Editing a nanobody against a molybdopterin synthase sulfur carrier

The target is a bacterial sulfur carrier subunit of molybdopterin synthase, a small protein that delivers sulfur during molybdenum cofactor synthesis.

Target sequence: MNGPDGLMLVTVKFLASYAEQVGEDEVDLMLPPSSTVADLLDQLRQRFPRWGKMVDQPLVARNLEYVRPEQVLEDGDEVAFFPPVSGG

The site of interest spans the target's N-terminal loop (N2 to L7), strand residues L9 to T11 and D28 to L31, the loop prolines P32 and P33, and helix residues D42, Q43, Q46 and R47.

The binder is a nanobody of 123 residues, numbered sequentially along the chain rather than by an antibody scheme.

Starting sequence: QVQLVESGGGLVQAGGSLRLSCAASGFIYGDNATGWYRQAPGKEREFVAAIFSIGGITYYADSVKGRFTISRDNAKNTVYLQMNSLKPEDTAVYYCAVISTYGRRSSRLVAYWGQGTQVTVSS

Predicted starting complex, target first:
């Protein structure tokens, strides 16, 4: 079931070392309409404050395409966060 | 189980103010948001405002920005909607809802709805 009227359901995936740092590899969040990737990241930093202090300029993919923080999200989006350093 | 009771509706002249309350009975576990929605006769329910438990972040529909303020009193488990500069177009039944905002992949997100309170703004 998608989220209630007026809010968006977004699935967040934490990849590579981010999953270990957060303690989850996938979570669902409800966001206000017209939220951006930057807005989502702000919520995630507050929800996971240890990770939030460590994370710096993550790579972000929306529905398997890399996006900028200004990208507007839509209900049902899958958003993946990657650390920028490979191998890591 | 969570029950929500809205109050504070009524009849007010255009330009006036009302403060709606959404009091929750029971305990809401985990991250959530409280939202206000409204439905005028013959129209679909529309989003008005929300306040998130994490960070106290607030969001407003464009039609109410600058006029309405949502706030939370955690000690009373109550969310308020202060409505200023009311217009006849704000006439509606106002509903509060409490919505889970975080879940693991296999968890279901849940929502609880109030019964509604009538707001009527006369010209």
């Amino acid at each position: 079931m998608n989220g209630p009227d007026g809010l968006m359901l977004v699935t967040v995936k934490f990849l590579a070392s981010y999953a270990e740092q957060v303690g989850e590899d996938e979570v669902d969040l409800m966001l206000p309409p017209s939220s951006t990737v930057a807005d989502l990241l702000d919520q995630l930093r507050q929800r996971f404050p240890r990770w939030g202090k460590m994370v710096d300029q993550p790579l972000v993919a929306r529905n398997l395409e890399y996006v900028r923080p200004e990208q507007v999200l839509e209900d049902g989006d899958e958003v993946a966060f990657f650390p920028p350093v490979s191998g890591g | 189980q969570v029950q929500l009771v809205e109050s504070g509706g009524g009849l007010v002249q255009a330009g006036g103010s009302l403060r709606l309350s959404c009091a929750a009975s029971g305990f809401i576990y985990g991250d959530n948001a409280t939202g206000w929605y409204r439905q005028a006769p013959g129209k679909e329910r529309e989003f008005v405002a929300a306040i998130f438990s994490i960070g106290g972040i607030t969001y407003y529909a464009d039609s109410v920005k600058g006029r309405f303020t949502i706030s939370r009193d955690n000690a009373k488990n109550t969310v308020y909607l202060q409505m200023n500069s009311l217009k006849p177009e704000d006439t509606a039944v106002y509903y509060c809802a409490v919505i889970s905002t975080y879940g693991r992949r296999s968890s279901r997100l849940v929502a609880y709805w109030g019964q509604g309170t009538q707001v009527t703004v006369s010209s």

No design here has been made or tested, and all structures and outcomes are computed. Each round edits the binder and compares the result with the incumbent, the best design so far. The starting design, which has no reliable modelled pose on the target, is the first incumbent.

1. Problem: Evaluate the effect of G55P in CDR2 and Y102K in CDR3 on affinity. Solution: Predicted affinity decreases. Proline restricts a flexible backbone position, and lysine replaces an aromatic ring with a positive charge. Neither design docks convincingly, so contacts cannot explain the loss. The starting design stays.

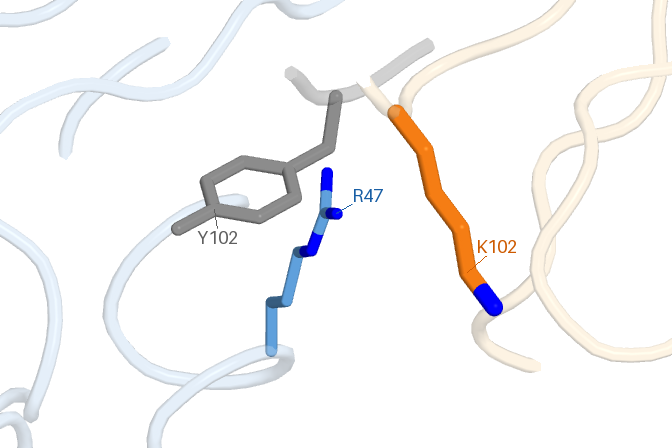
Y102K near target R47, with the old binder laid onto the new pose; close-ups show the old side chain in gray, the new one in orange and target residues in blue. Each close-up shows one of several predicted models, with close polar atoms joined by dashes; only those that persist from model to model count as bonds in the text.

2. Problem: Does predicted binding survive N32Q in CDR1 intact? Solution: No, it weakens. Glutamine carries the same amide as asparagine one carbon farther out, but the pose remains uncertain and offers no explanation. The edit is dropped.

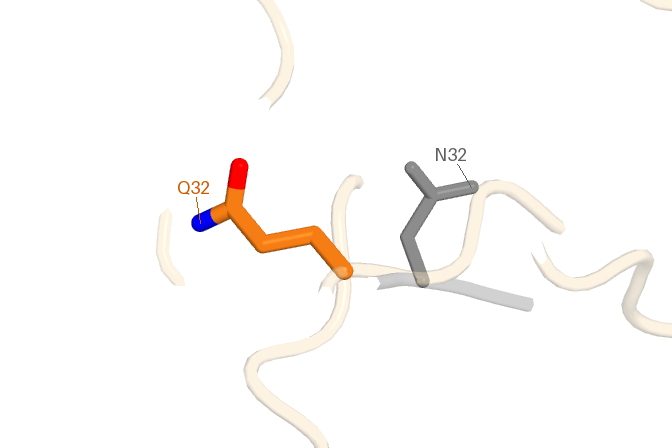
N32Q, with no target residue close enough to be drawn.

3. Problem: Does Y102G in CDR3 weaken the interaction? Solution: Yes, it is predicted to. Removing the ring should make the loop more flexible, though without a dependable pose there is no lost contact to point to. The incumbent is unchanged.

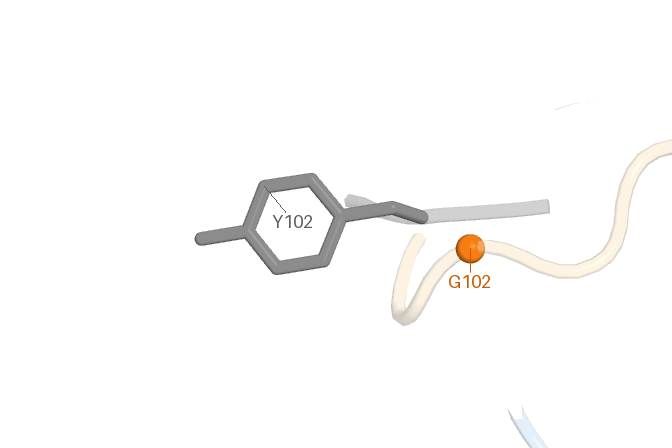
Y102G, with the old binder laid onto the new pose and no target residue near enough to show.

4. Problem: Would Y102L, G103R and R104V in CDR3 tighten or loosen the grip on the target? Solution: Loosen it, by prediction. The edits shift a positive charge one place along the loop and flank it with aliphatic side chains. The binder still finds no clear placement, and none of the edits is kept.

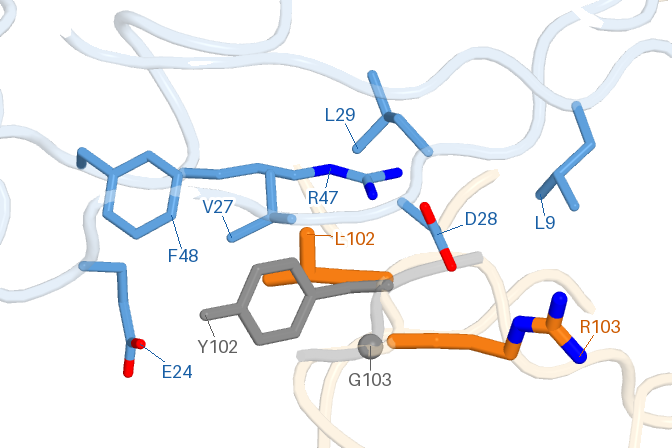
Y102L and G103R, with target residues including D28, L29, R47 and F48.

5. Problem: Any binding penalty from D31Y in CDR1 with T101W and R104K in CDR3? Solution: Yes, a predicted penalty. Large aromatic side chains offer more surface to bury, but these produce no settled pose, so the cause is unclear. The starting design remains the incumbent.

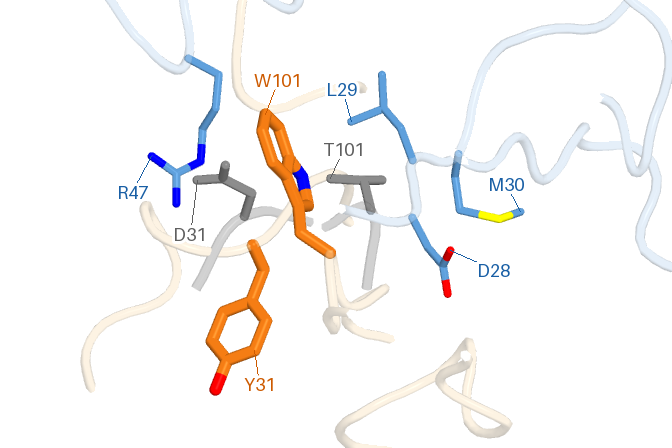
T101W and D31Y, with target D28, L29, M30 and R47.

6. Problem: Evaluate the effect of I99R, near the start of CDR3, on affinity. Solution: Computed affinity decreases. A branched hydrophobic side chain becomes long and charged, with no trustworthy contacts before or after to account for the result. The edit is discarded.

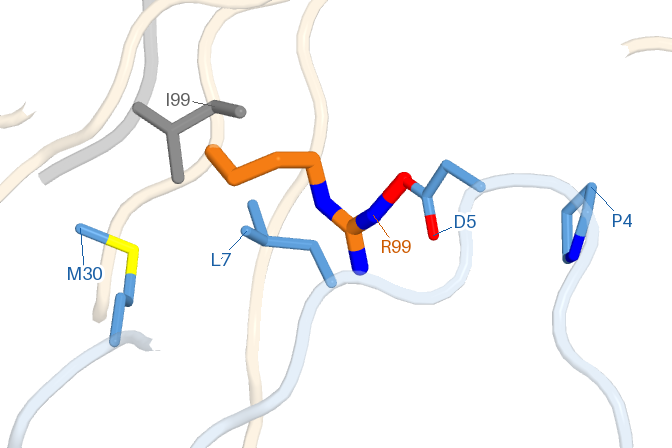
I99R, with target P4, D5, L7 and M30.

7. Problem: Does binding survive S100L and R105E in CDR3 intact? Solution: Yes, predicted binding is about the same. Adding a hydrophobic side chain and reversing a charge leave the pose unresolved, so this says little about either position. The incumbent stays.

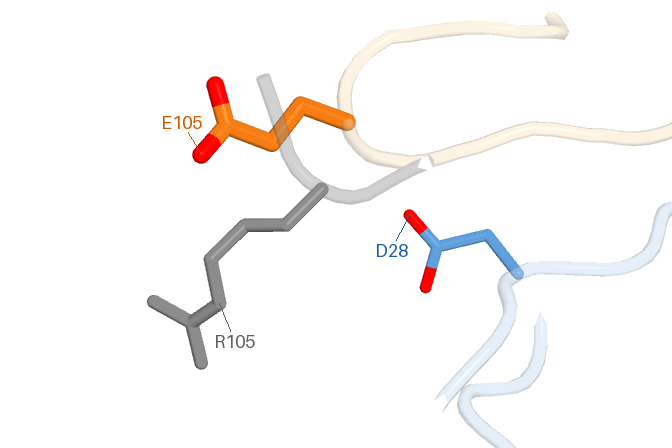
R105E near target D28, with the old binder laid onto the new pose.

8. Problem: Does I99Y in CDR3 weaken the interaction? Solution: No, the predicted interaction tightens greatly. The binder now takes a credible pose, in which Y99 grazes target M30. So light a contact does not explain so large a gain. The ring may suit this nonpolar area or help shape CDR3 in a way that isoleucine and arginine do not. I99Y is carried forward.

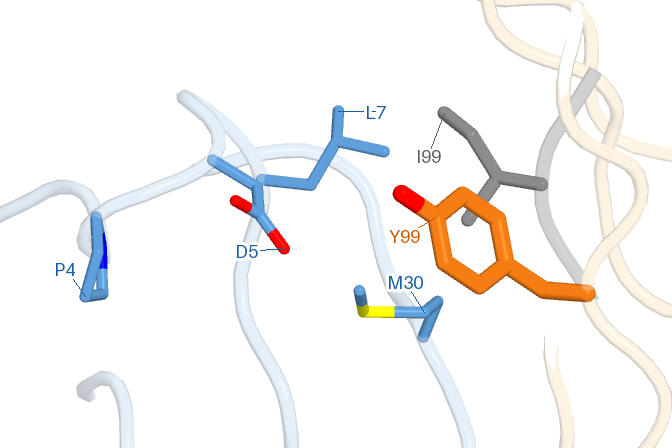
I99Y, with target P4, D5, L7 and M30.

9. Problem: Would N32Q in CDR1 and G55L in CDR2 tighten or loosen the grip? Solution: Tighten it, according to the prediction. Binder N32 only brushes target M30, whereas the longer Q32 hydrogen bonds to the backbone of target D28 and M30 and lies against L29 and M30. An amide is well suited to the exposed backbone of a strand. Binder G55 has no lasting contact, whereas L55 rests on the target helix at D42, Q43 and Q46, probably against the carbon portions of those polar side chains.

Meanwhile, binder F47 leaves target D5, and binder L109 leaves target L9 and M30. This round cannot divide the credit, although N32Q alone fares worse in round 2, on a binder with no settled pose. Both edits join the incumbent.

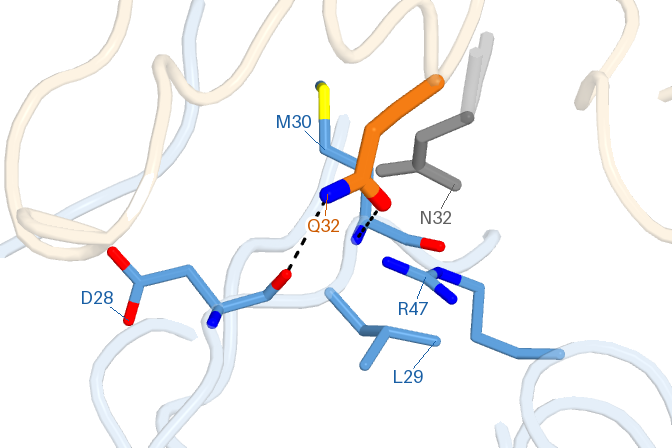
N32Q, with target D28, L29, M30 and R47.

10. Problem: Any binding penalty from L55V in CDR2 with R108P and L109N in CDR3? Solution: Yes, a large predicted penalty, and the pose becomes unreliable. In the incumbent, L55 covers target D42, Q43 and Q46, R108 skims target M1 and D28, and L109 sits against target P4. Valine has less reach, proline constrains the loop, and asparagine puts a polar group at a nonpolar contact. Any of these could be responsible, and all are dropped.

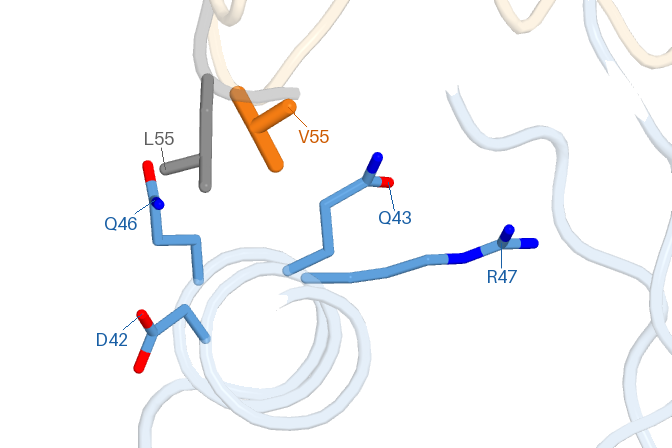
L55V, with target D42, Q43, Q46 and R47.

11. Problem: Evaluate the effect of A50V and F52L in CDR2 with R108Y in CDR3 on affinity. Solution: Predicted affinity falls sharply, and the binder loses its defined placement. In the incumbent, A50 touches target L7, while F52 spreads across target L7, M30, L31 and P32. Leucine may cover this hydrophobic patch less well, and valine may crowd it. The loss of R108's light contacts with target M1 and D28 cannot be assessed separately. The incumbent stays.

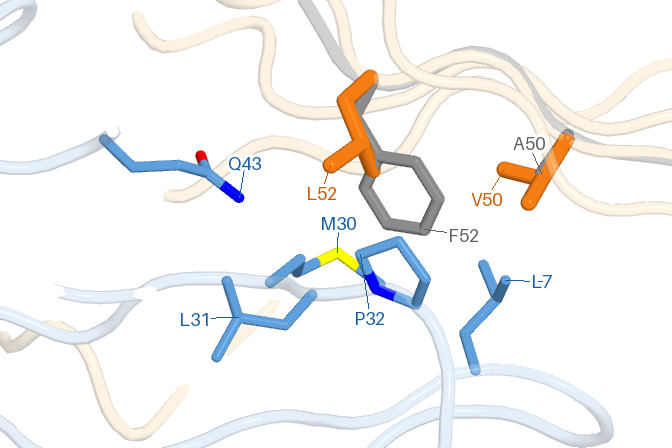
F52L and A50V, with the variant laid onto the earlier design's pose beside target L7, M30, L31, P32 and Q43.

12. Problem: Does binding survive I57M and Y59D in CDR2 with Y99F in CDR3 intact? Solution: No, it is predicted to weaken greatly, and no dependable pose remains. Before the edits, binder I57 contacts target P32, binder Y59 lies on target P32 and P33, and binder Y99 meets target P4, L7 and M30. Aromatic rings pack well against proline, so aspartate at 59 is a plausible cause. The more flexible methionine or the missing hydroxyl at 99 could also matter. None is kept.

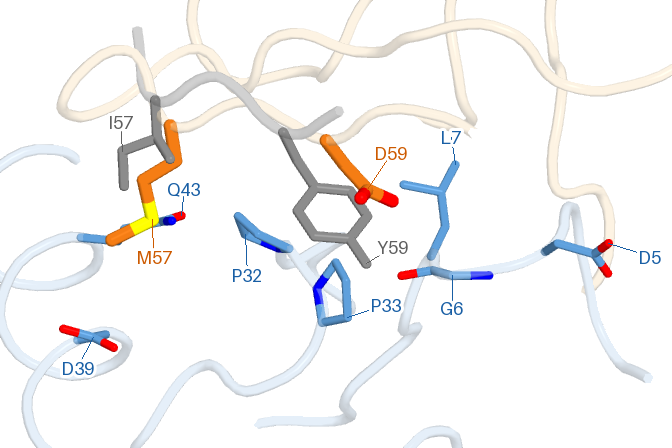
Y59D and I57M, with target residues including L7, P32, P33 and Q43.

13. Problem: Does I54T in CDR2 weaken the interaction? Solution: Yes, the predicted interaction is much weaker. Binder I54 bridges target L29 on the strand and Q43, Q46 and R47 on the helix, while the smaller, polar T54 reaches only Q46. Binder Q32 also loses its backbone hydrogen bonds to target D28 and M30 and its packing against L29. New contacts from binder T101 and L109 to target M30 do not compensate. This single edit suggests that hydrophobic bulk at 54 steadies the neighbouring interface too. I54 stays.

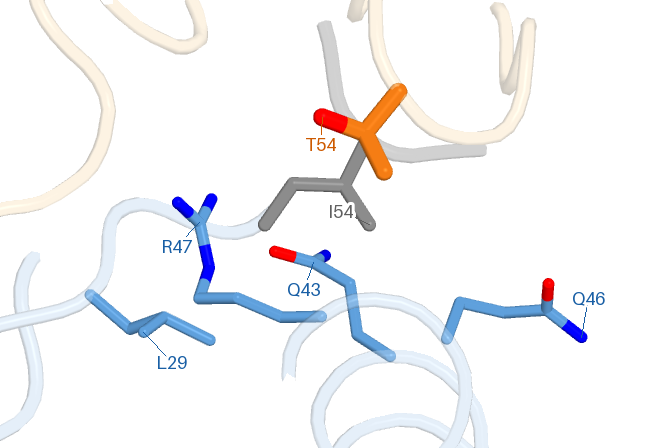
I54T, with target L29, Q43, Q46 and R47.

14. Problem: Would D31E in CDR1 and L55G in CDR2 tighten or loosen the grip? Solution: Loosen it considerably, in the model. Binder position 31 has no persistent contact with either acid. Glycine at 55 gives up leucine's hold on target D42 and Q43 and only grazes Q46.

The contacts lost in round 9 return, with binder F47 on target D5 and binder L109 on target L9 and M30. However, binder Y37 loses its packing and backbone hydrogen bond with target D5, and binder T101 leaves target D28. The missing leucine is the likelier cause, though this pair does not isolate it. The incumbent stays.

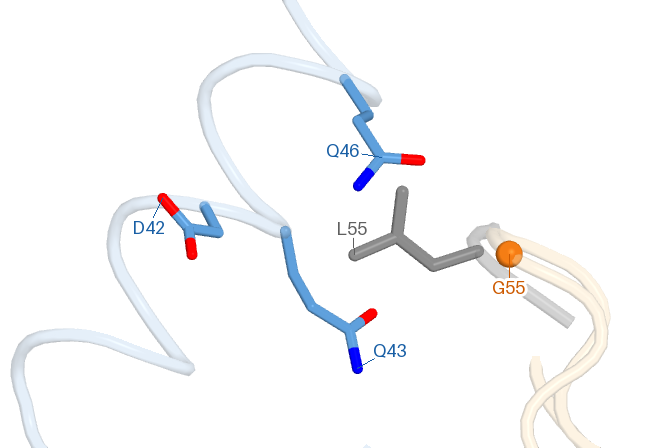
L55G, with target D42, Q43 and Q46.

15. Problem: Any binding penalty from Y102G, R104S and L109Y in CDR3? Solution: None; the prediction is a bonus. Binder positions 102 and 104 make no sustained contact before or after. At 109, leucine touches only target P4, while the broader tyrosine covers G3, P4 and M30. Binder R108, though unedited, now lies against target L9, hydrogen bonds to T11 and forms a salt bridge with D28.

In exchange, binder Q32 gives up its hydrogen bond to target D28 and its contact with L29, and binder A50 leaves target L7. Y109 makes the most visible difference, but the other edits may help the loop position R108, so the credit belongs to the set. All three are carried forward, including Y102G, which fares worse alone in round 3.

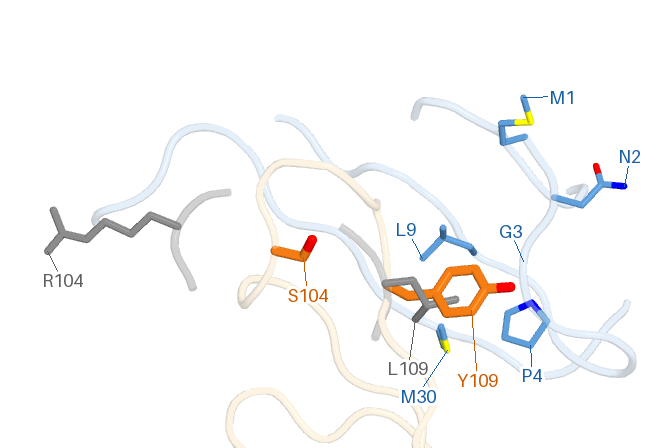
L109Y and R104S, with target residues including G3, P4, L9 and M30.

16. Problem: Evaluate the effect of L55G alone, in CDR2, on affinity. Solution: Predicted affinity drops steeply. Without the leucine against target D42, Q43 and Q46, the binder has no convincing pose. This isolates the edit suspected in round 14, and suggests that L55 anchors the binder on the helix or keeps CDR2 in a suitable shape. L55 stays.

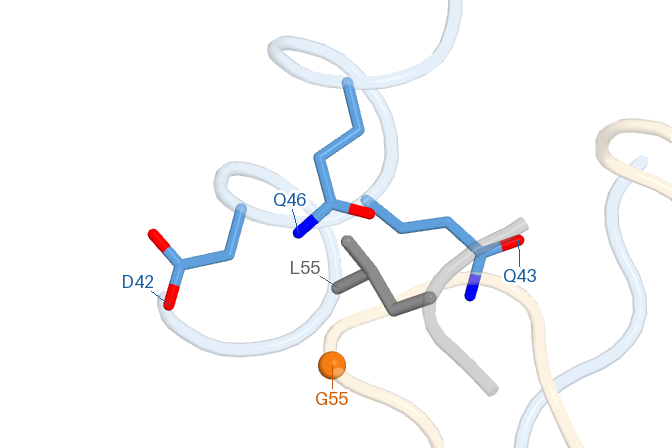
L55G, with target helix residues D42, Q43 and Q46.

17. Problem: Does binding survive F52W, I54L and Y59I in CDR2 intact? Solution: No, predicted binding is far weaker and the pose becomes uncertain. In the incumbent, F52 covers target L7, M30, L31 and P32, I54 meets target Q43, Q46 and R47, and Y59 rests on target P32 and P33. All the replacements are hydrophobic, which suggests that shape matters here as well, though no single edit can be blamed. All are dropped.

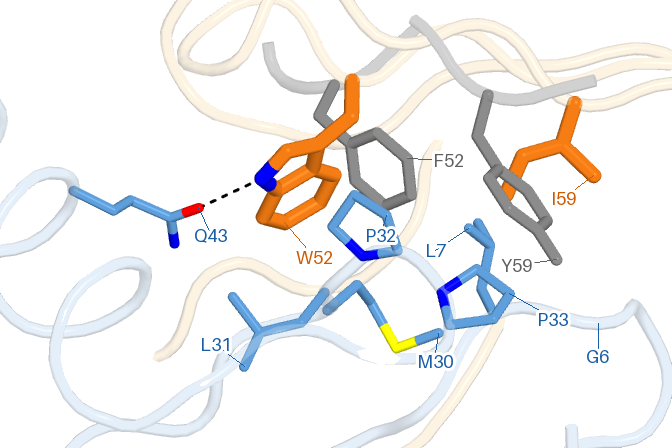
F52W and Y59I, with target residues including L7, M30, L31, P32 and P33.

18. Problem: Do D31E in CDR1 and F52I in CDR2 weaken the interaction? Solution: Yes, the computed interaction weakens greatly. Binder position 31 again has no stable contact. Isoleucine at 52 keeps target L31 and P32 but loses the phenyl ring's reach to L7 and M30, and binder I54 slips off target Q43. F52I is the likelier cause, although D31E is never tested alone. The incumbent stays.

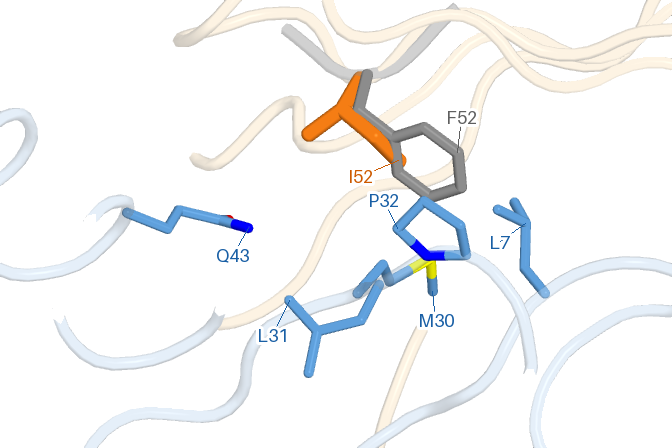
F52I, with target L7, M30, L31, P32 and Q43.

The best design overall is the one from round 15, carrying N32Q, G55L, I99Y, Y102G, R104S and L109Y. It is predicted to bind far better than the starting design, through a confidently modelled interface.

Final sequence: QVQLVESGGGLVQAGGSLRLSCAASGFIYGDQATGWYRQAPGKEREFVAAIFSILGITYYADSVKGRFTISRDNAKNTVYLQMNSLKPEDTAVYYCAVYSTGGSRSSRYVAYWGQGTQVTVSS

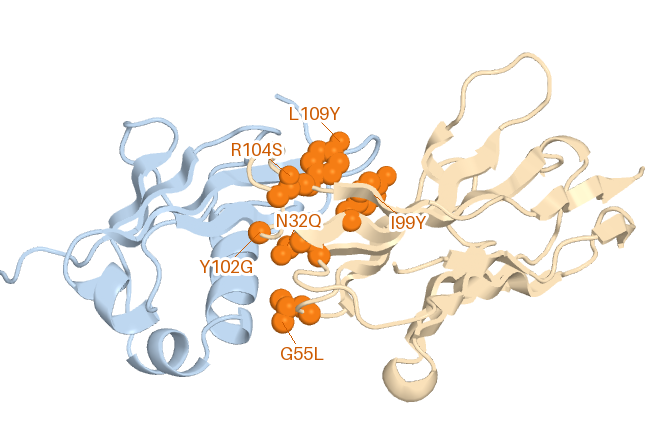
The whole final complex, with the target in pale blue, the binder in pale orange and the side chains that differ from the start as orange spheres.

The predictions favor a binder that covers the target's nonpolar surface with aromatic rings. Binder F52 spans target L7, M30, L31 and P32, and binder Y59 lies on target P32 and P33. Binder Y99 and Y109 both meet target P4 and M30, with Y99 also reaching L7 and Y109 reaching G3. Against the target helix, from D42 to R47, the predictions favor the substantial aliphatic side chains of binder I54 and L55, even though that surface is polar. Single edits support Y99, I54 and L55, while the evidence for the other favored residues comes from contacts and combined edits.

Polar groups fit best where they have a partner. Binder Q32 and T101 hydrogen bond to the target backbone at M30 and D28 respectively, and binder R108 pairs with target D28 and T11. In the framework, binder Y37 hydrogen bonds to the backbone of target D5, and binder F47 touches target G6.

The predictions argue against threonine at binder position 54, glycine at 55 and arginine at 99. They also suggest caution in replacing the rings at 52 and 59, even with other hydrophobic side chains, since every variant that does so fares far worse.